Engineer: The target is the molybdopterin synthase sulfur carrier subunit from Alphaproteobacteria, and the binder is a 94-residue helical minibinder.
Target sequence: MITCVYFAWVREGIGCESETIAPPADCTSLADIIHWLKGQSPGHHRVLADPSALRFAINLDHATLESPIREGDELAIFPPITGG
Starting binder: HSIKEELEELIENNEEMFRKFGLDYLYNKAMEAVDSGDLEGMEEVMEELEYLKKEASEDDDEDSKRLIDILENILILVKMYYKQVKKEKEKAKQ

The two are predicted to dock like this:
Amino acid sequence: MITCVYFAWVREGIGCESETIAPPADCTSLADIIHWLKGQSPGHHRVLADPSALRFAINLDHATLESPIREGDELAIFPPITGG
Amino acid sequence: HSIKEELEELIENNEEMFRKFGLDYLYNKAMEAVDSGDLEGMEEVMEELEYLKKEASEDDDEDSKRLIDILENILILVKMYYKQVKKEKEKAKQ
Repeated sequence: MITCVYFAWVREGIGCESETIAPPADCTSLADIIHWLKGQSPGHHRVLADPSALRFAINLDHATLESPIREGDELAIFPPITGG
Repeated sequence: HSIKEELEELIENNEEMFRKFGLDYLYNKAMEAVDSGDLEGMEEVMEELEYLKKEASEDDDEDSKRLIDILENILILVKMYYKQVKKEKEKAKQ
């Protein structure tokens, strides 16, 4: 089980502030999780269509698409901030 | 860019929004806490951000929606930076 937390227009587009997911066991990187999440609803697909337009944190540490993700992790997905 | 730099930029770039909603006190408090690495100050900022987000959600105009988005972005970055600073201070005590 992985806890996803969504902020700002990511939250509005997906339609919830948070959710608990049970991705397939072969989803071991953040990229795998994002790809799997895109299949969960039209909202997920639209919001996550271009992951380079988003920022990620795993357990409140900065993460990239190559970051490993494990059972019990918390994944935050939020928009990029102007200036960076 | 570091989390500190991103957080400072987000707060500074939205100074007008803070002023518009009468939140100059929070702007100043957040900037000071982040600049100095003040864990207690950041805790107070996070609590205030949660409160303001809840209060602003009672209005559904465009300015209130924009304020909520900004507050949520600041909140996640403050939480991340707080964790970083806390870990650094705990390491320094060893």
How does the starting design sit?

Analyst: Two binder helices do the work. Helix 4 lies over the target's strands: Ile76 packs on target Phe7 and Phe78, Met80 on Ala57, Leu60, His62 and Phe78, and Asn73 on Ile81. At one end, Asp69 packs on target Ala8 and Glu72 pairs with Arg11; at the other, Lys83 pairs with Asp61. Helix 1 adds Leu10 on target Ile81 and a Glu6 salt bridge to Arg55. The structures and the outcomes are all computed, not measured: each verdict sums up how a structure prediction model sees the interface.

Engineer: The first step is D69S/E72A on helix 4. Asp69 packs on target Ala8; Glu72 packs on Phe7, hydrogen-bonds to the backbone of Ala8 and pairs with Arg11. What happens?

Analyst: The modelled interface deteriorates sharply, so the starting design remains the baseline. The model no longer places the binder reliably, leaving no new contacts to read. Both mutations remove negative charge near target Arg11, which may contribute, but the pair can't be separated.

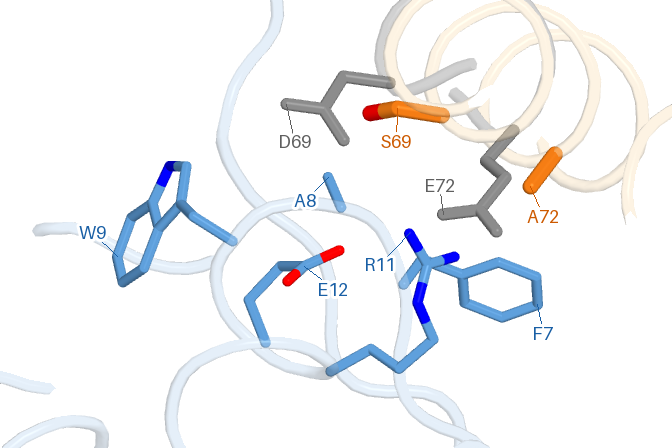
Close-up of D69S/E72A, with the old side chains gray, the new ones orange and target Phe7, Ala8, Trp9, Arg11 and Glu12 blue. The close-ups each come from a single predicted structure, whose polar contacts are dashed; a bond that most other predictions lack is treated as absent in the text.

Engineer: Next is D69H/I76E. Asp69 is the residue on target Ala8, and Ile76 sits mid-helix against Phe7 and Phe78. How does that fare?

Analyst: Again there is a sharp deterioration, and the baseline stays. No dependable placement comes out of the prediction. A likely contributor is Glu76, which would set a charge against two aromatic rings where a greasy side chain had been, though His69 changes at the same time.

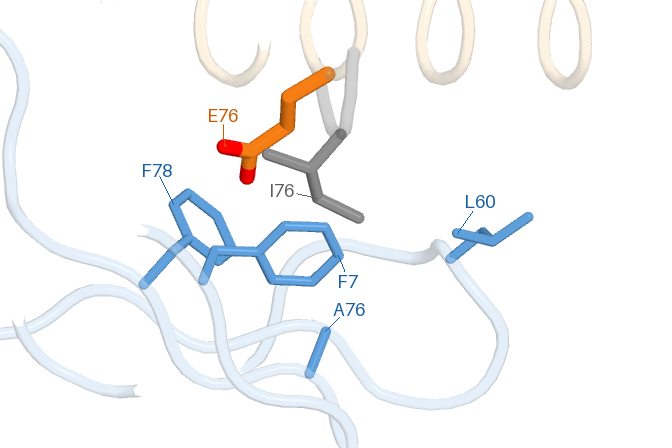
I76E laid onto the earlier design's pose, with target Phe7, Leu60, Ala76 and Phe78.

Engineer: Then D69G/E72Y, at the same two positions as the first step. Asp69 still touches Ala8, and Glu72 still holds Phe7, Ala8 and Arg11. And the result?

Analyst: The modelled interface is much worse, and the baseline is kept. The binder's position is once more uncertain. Tyr72 could offer an aromatic ring but not the charge that paired with target Arg11; glycine, which also loosens helices, clouds the reading.

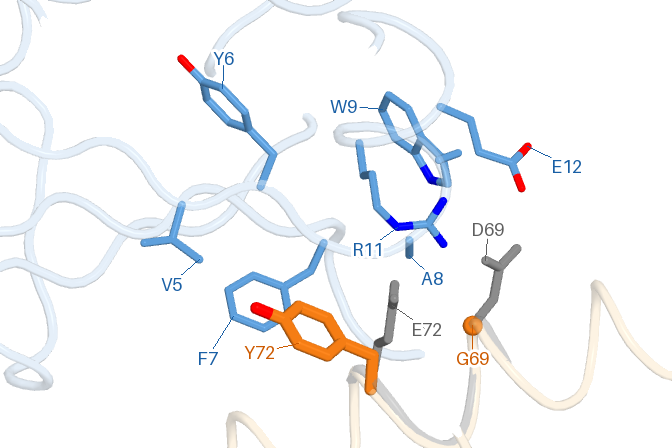
E72Y/D69G laid onto the earlier design's pose, with target Val5, Tyr6, Phe7, Ala8, Trp9, Arg11 and Glu12.

Engineer: The next step is N73L/K87R. Asn73 packs on target Ile81, while Lys87, near the end of helix 4, only grazes Asp61. What does the model say?

Analyst: Here the modelled interface improves greatly, and this design becomes the baseline. Leu73 packs on target Ala8, Pro79 and Ile81, and Arg87 forms a salt bridge with Asp61. Swapping a polar side chain for a greasy one on a nonpolar patch probably helps, as may the new ion pair; their shares are unknown.

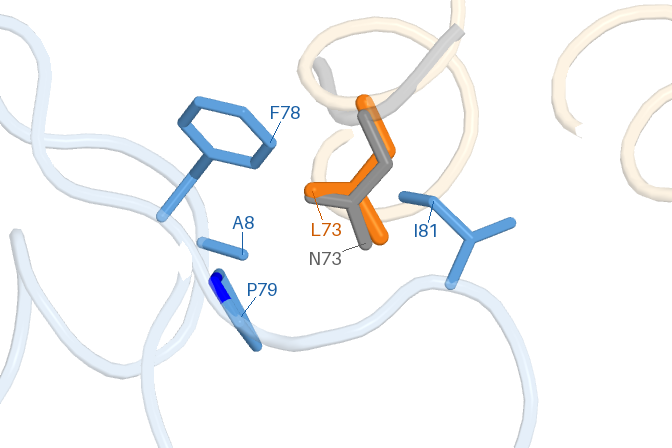
Close-up of N73L, with target Ala8, Phe78, Pro79 and Ile81.

Engineer: On that baseline, I76M/K83Q. Ile76 packs on target Phe7, Ala76 and Phe78. Lys83 packs on Leu60 and Asp61, pairs with Asp61 and hydrogen-bonds to the Asn59 backbone. Better or worse?

Analyst: It deteriorates, and the baseline holds. Met76 keeps all three of its neighbors. Gln83 hydrogen-bonds to Asp61 and to the backbone of Asn59 and Leu60, but being neutral it cannot replace the salt bridge, a plausible part of the loss. Contacts to target Ala8 from Glu72 and Leu73 also disappear.

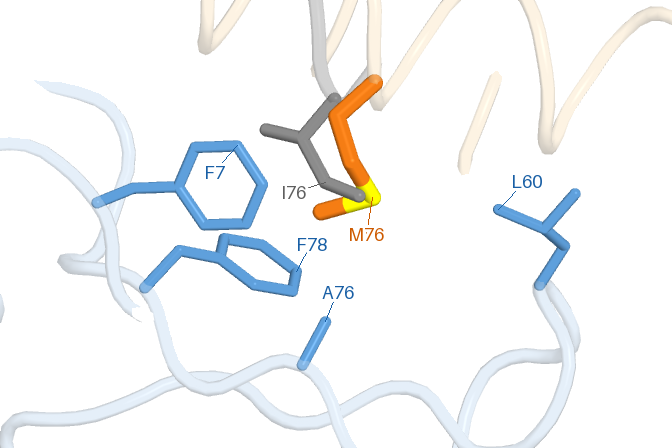
Close-up of I76M, with target Phe7, Leu60, Ala76 and Phe78.

Engineer: Now a triple, E6V/D69E/R87L. Glu6 pairs with target Arg55 and Arg87 with Asp61. Asp69 packs on Ala8 and pairs with Arg11, though it also sits near the like-charged Glu12. What follows?

Analyst: The modelled interface gets worse, so the baseline is unchanged. Val6 packs on target Ile81, Glu69 keeps only Ala8, and Leu87 finds no steady partner. Three salt bridges go, and the one gained elsewhere, binder Lys53 to target Glu17, apparently doesn't compensate. Which mutation costs most is unclear.

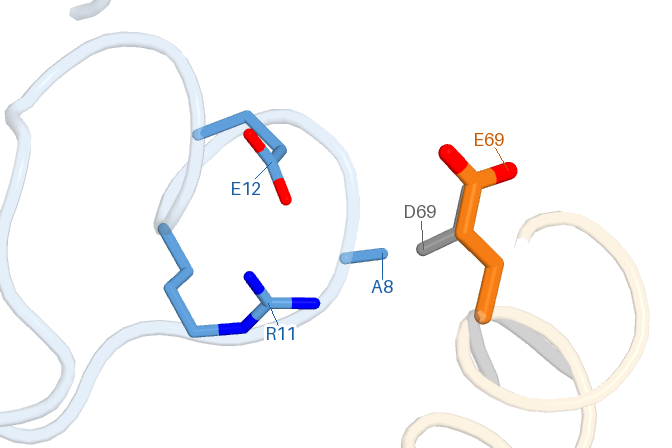
Close-up of D69E, with target Ala8, Arg11 and Glu12.

Engineer: Next, E9N/E88A. Glu9 on helix 1 and Glu88 on helix 4 both lack steady target contacts. How does this one turn out?

Analyst: The modelled interface is essentially unchanged, and the baseline stays. Neither Asn9 nor Ala88 gains a steady contact, which fits the flat result.

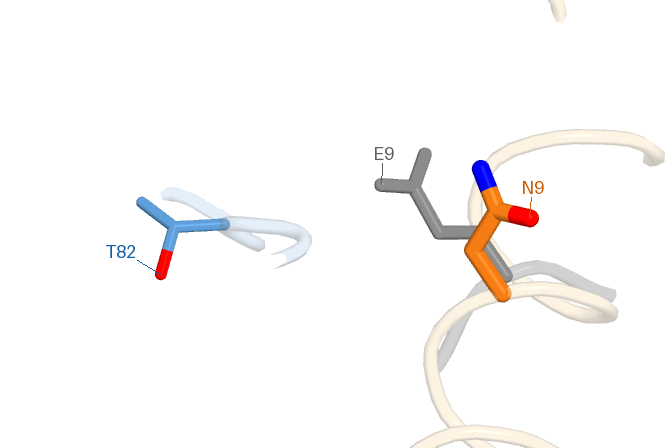
Close-up of E9N, with target Thr82.

Engineer: What about E9Q/L73Y? Glu9 is still without a partner, and Leu73 packs on target Ala8, Pro79 and Ile81.

Analyst: A sharp deterioration; the baseline stays. Gln9 merely brushes target Thr82. Tyr73 leaves Ala8 but packs on Phe78, Pro79 and Ile81 and hydrogen-bonds to the Pro79 backbone. On paper that is a respectable set, so the contacts don't explain the size of the drop.

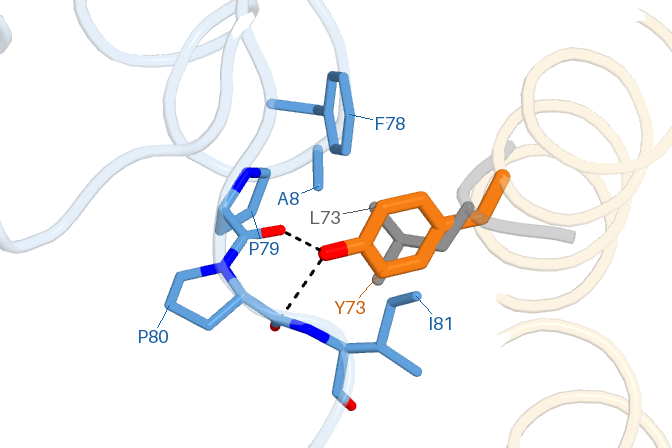
Close-up of L73Y, with target Ala8, Phe78, Pro79, Pro80 and Ile81.

Engineer: Then I76M/L77F, neighbors on helix 4. Ile76 covers target Phe7, Ala76 and Phe78; Leu77 packs on Ile81. Which way does it go?

Analyst: Downward: the modelled interface deteriorates, and the baseline remains. Met76 now misses target Ala76, while Phe77 packs on both Phe78 and Ile81. Nearby, Met80 loses Phe78, and both Glu72 and Leu73 lose Ala8. The larger ring at 77 may shift its surroundings, but Met76 could share the blame.

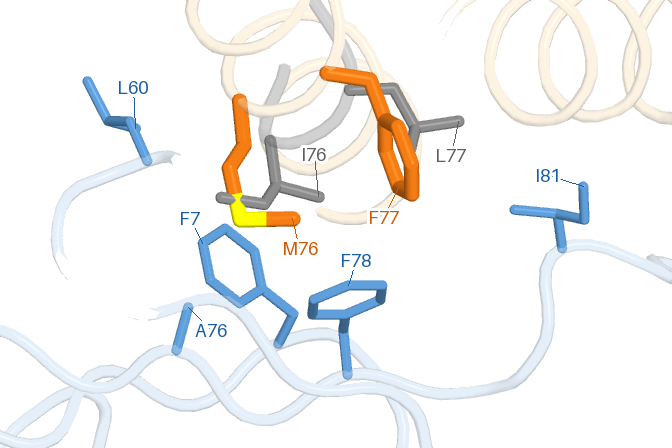
Close-up of I76M/L77F, with target Phe7, Leu60, Ala76, Phe78 and Ile81.

Engineer: Another triple: E9Y/I76Y/K79V. Glu9 touches nothing steadily, Ile76 holds its three strand residues, and Lys79 packs on target Leu60. The verdict?

Analyst: Much worse in the prediction, so no change of baseline. Tyr9 packs on target Ile81 and Thr82, Val79 keeps Leu60, and Tyr76 trades Phe78 for Leu60. Asp69, Glu72 and Leu73 all lose Ala8. Tyrosine's bulk at 76 may be hard to fit, though three mutations came together.

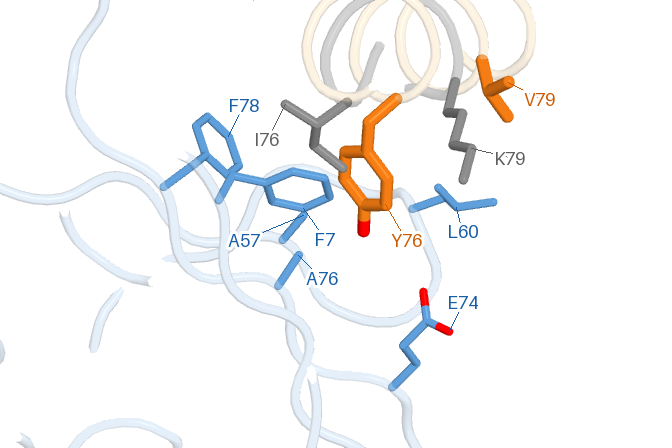
Close-up of I76Y/K79V, with target Phe7, Ala57, Leu60, Glu74, Ala76 and Phe78.

Engineer: Next is E72R/I76L. Glu72 packs on target Phe7 and Arg11, pairs with Arg11 and hydrogen-bonds to the Ala8 backbone; Ile76 is as before. Does reversing the charge matter?

Analyst: The modelled interface improves, and this is the new baseline. Arg72 forms a salt bridge with target Glu17, packs on Phe7 and hydrogen-bonds to the Tyr6 backbone, despite lying near like-charged Arg11. Leu76 keeps all of Ile76's contacts. The new pairing with Glu17 may help, but the gain belongs to the pair. Leu73 also shifts from Ala8 and Pro79 toward Phe7.

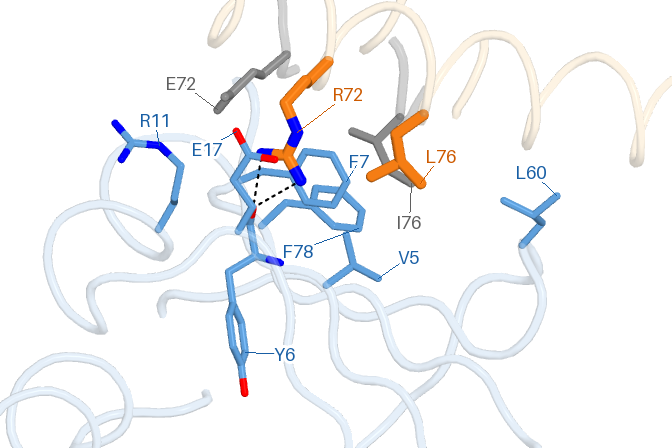
Close-up of E72R/I76L, with target Val5, Tyr6, Phe7, Arg11, Glu17, Leu60 and Phe78.

Engineer: From there, D69N/L76I. Asp69 pairs with target Arg11 beside Glu12, and Leu76 packs on Phe7, Ala76 and Phe78. How does it compare with the baseline?

Analyst: It falls far behind, and the baseline stands. Asn69 hydrogen-bonds to both Arg11 and Glu12 but gives up the salt bridge; Ile76 loses Phe78. Either loss could weaken the predicted binding, and nothing isolates them.

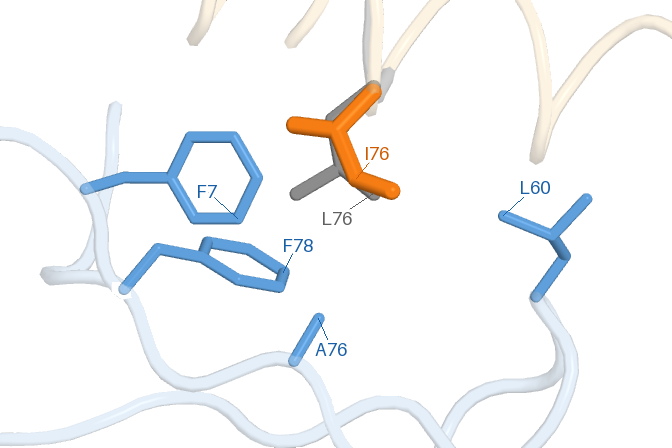
Close-up of L76I, with target Phe7, Leu60, Ala76 and Phe78.

Engineer: The following step is I3P/M80Y. Ile3, near the start of helix 1, has no steady contact; Met80 packs on target Ala57, Leu60 and Phe78. What now?

Analyst: The modelled interface deteriorates sharply, and the baseline is retained. The model can't settle on a pose. Tyrosine is stiffer than methionine and may fit this greasy site poorly, but proline can also disturb a helix, so the cause stays open.

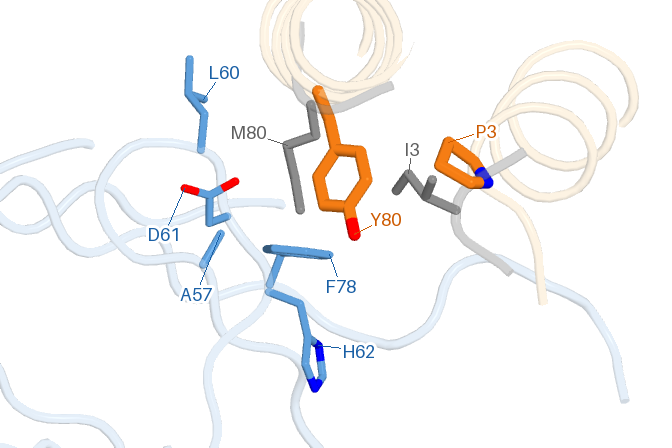
Close-up of M80Y/I3P, with target Ala57, Leu60, Asp61, His62 and Phe78.

Engineer: Now E6M/E9N/V78L. Glu6 pairs with target Arg55 and packs on Ile81. Glu9 by now packs on Thr82 and hydrogen-bonds to the Gly83 backbone. Val78 touches nothing. What changes?

Analyst: The modelled interface improves, and the triple mutant takes over as the baseline. Met6 gives up the salt bridge but keeps Ile81; Asn9 packs on Thr82 and Gly83; Leu78 still touches nothing. Binder Asn13 also gains a hydrogen bond to the Thr82 backbone. A greasy side chain suits Ile81, a possible factor, though the credit can't be divided.

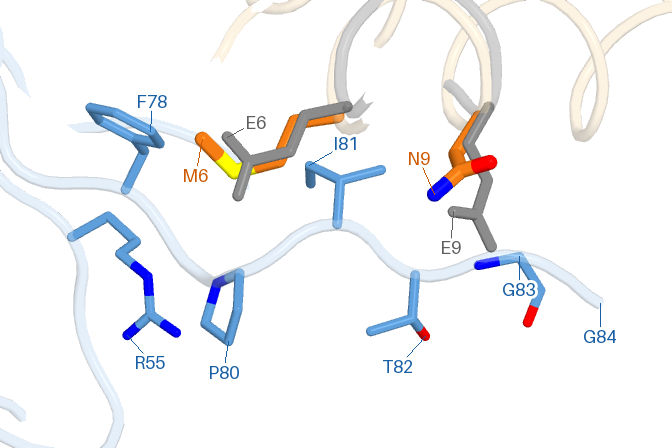
Close-up of E9N/E6M, with target Arg55, Phe78, Pro80, Ile81, Thr82, Gly83 and Gly84.

Engineer: And I3V/D60S? Ile3 on helix 1 and Asp60 in a loop both lack target contacts.

Analyst: The modelled interface stays about the same, and so does the baseline. Val3 and Ser60 don't reach the target either, consistent with the result.

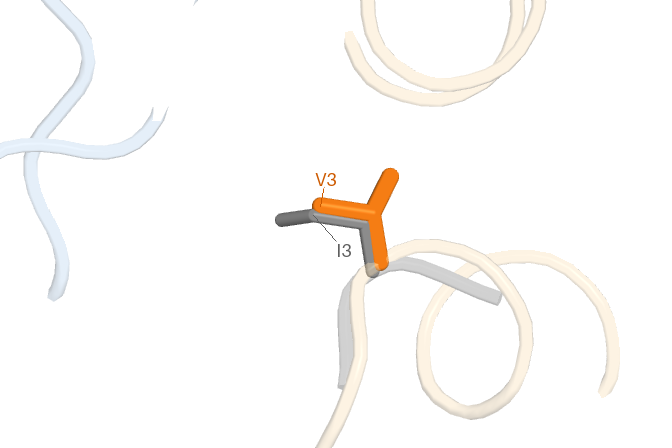
Close-up of I3V, with no target residue close enough to be drawn.

Engineer: Then N13S/L73M/L77Y. Asn13 hydrogen-bonds to the Thr82 backbone, Leu73 packs on target Phe7, Phe78 and Ile81, and Leu77 on Phe78. Where does this land?

Analyst: Below the baseline, which is kept: the modelled interface deteriorates. Ser13 loses its contact, Met73 loses Phe78, and Tyr77 adds Ile81. Asn9 also drops Thr82 and Gly83. Serine's shorter side chain may not reach the backbone, but three mutations are mixed here.

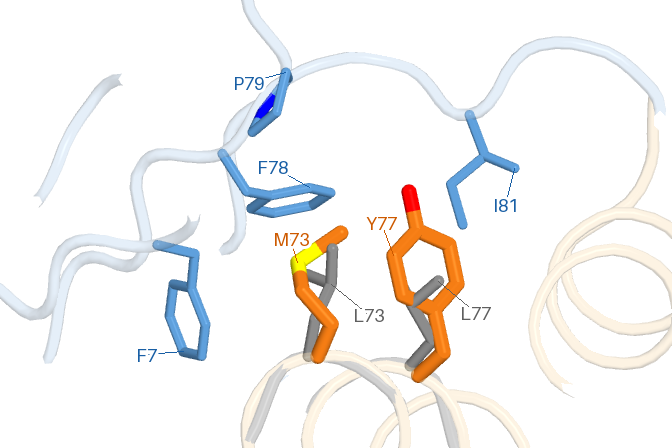
Close-up of L73M/L77Y, with target Phe7, Phe78, Pro79 and Ile81.

Engineer: Which design finishes best?

Analyst: The E6M/E9N/V78L design, which also carries N73L/K87R and E72R/I76L. Its modelled interface is far better than the starting one, and its pose is predicted with confidence.
Final binder: HSIKEMLENLIENNEEMFRKFGLDYLYNKAMEAVDSGDLEGMEEVMEELEYLKKEASEDDDEDSKRLIDILRLILLLLKMYYKQVKREKEKAKQ

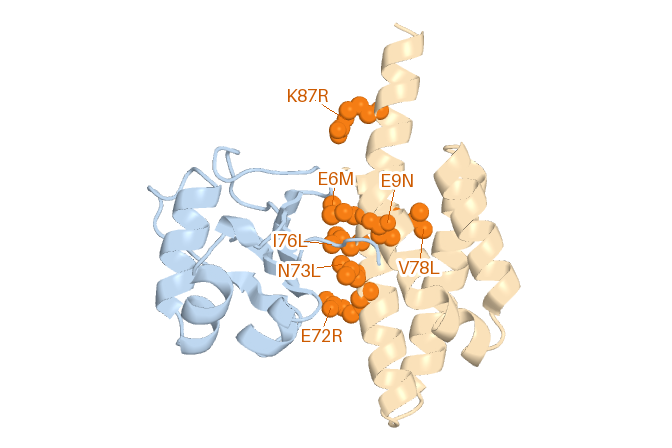
The whole final complex, target pale blue and binder pale orange, with the side chains that differ from the start as orange spheres.

Engineer: So what does this target want from a binder?

Analyst: The predictions favor a greasy ridge on helix 4, flanked by charges. Leucine at 73 and 76 sits in the best design, against target Phe7, Phe78, Ile81 and Ala76. Every other residue tried at 76 after the first improvement, and Tyr or Met at 73, came in a losing step, always with a partner mutation. Leu77 and Met80 are best left alone on the same evidence: aromatics there accompanied losses.

For charge, the favored pattern is Asp69 facing target Arg11, Arg72 facing Glu17, and Lys83 with Arg87 around Asp61. All five replacements of Asp69 fell in losing steps, never alone, so it looks worth keeping but isn't proven essential. Neutral residues at 83 and 87 also went with losses.

On helix 1, Met6 and Leu10 pack on Ile81, while small, polar Asn9 and Asn13 suit Thr82 and Gly83. A negative charge at 76 is probably best avoided, and contact lists alone are a poor guide: Tyr73 had plenty. Positions away from the target, such as 3, 60 and 88, offer little to gain, though proline at 3 remains a risk.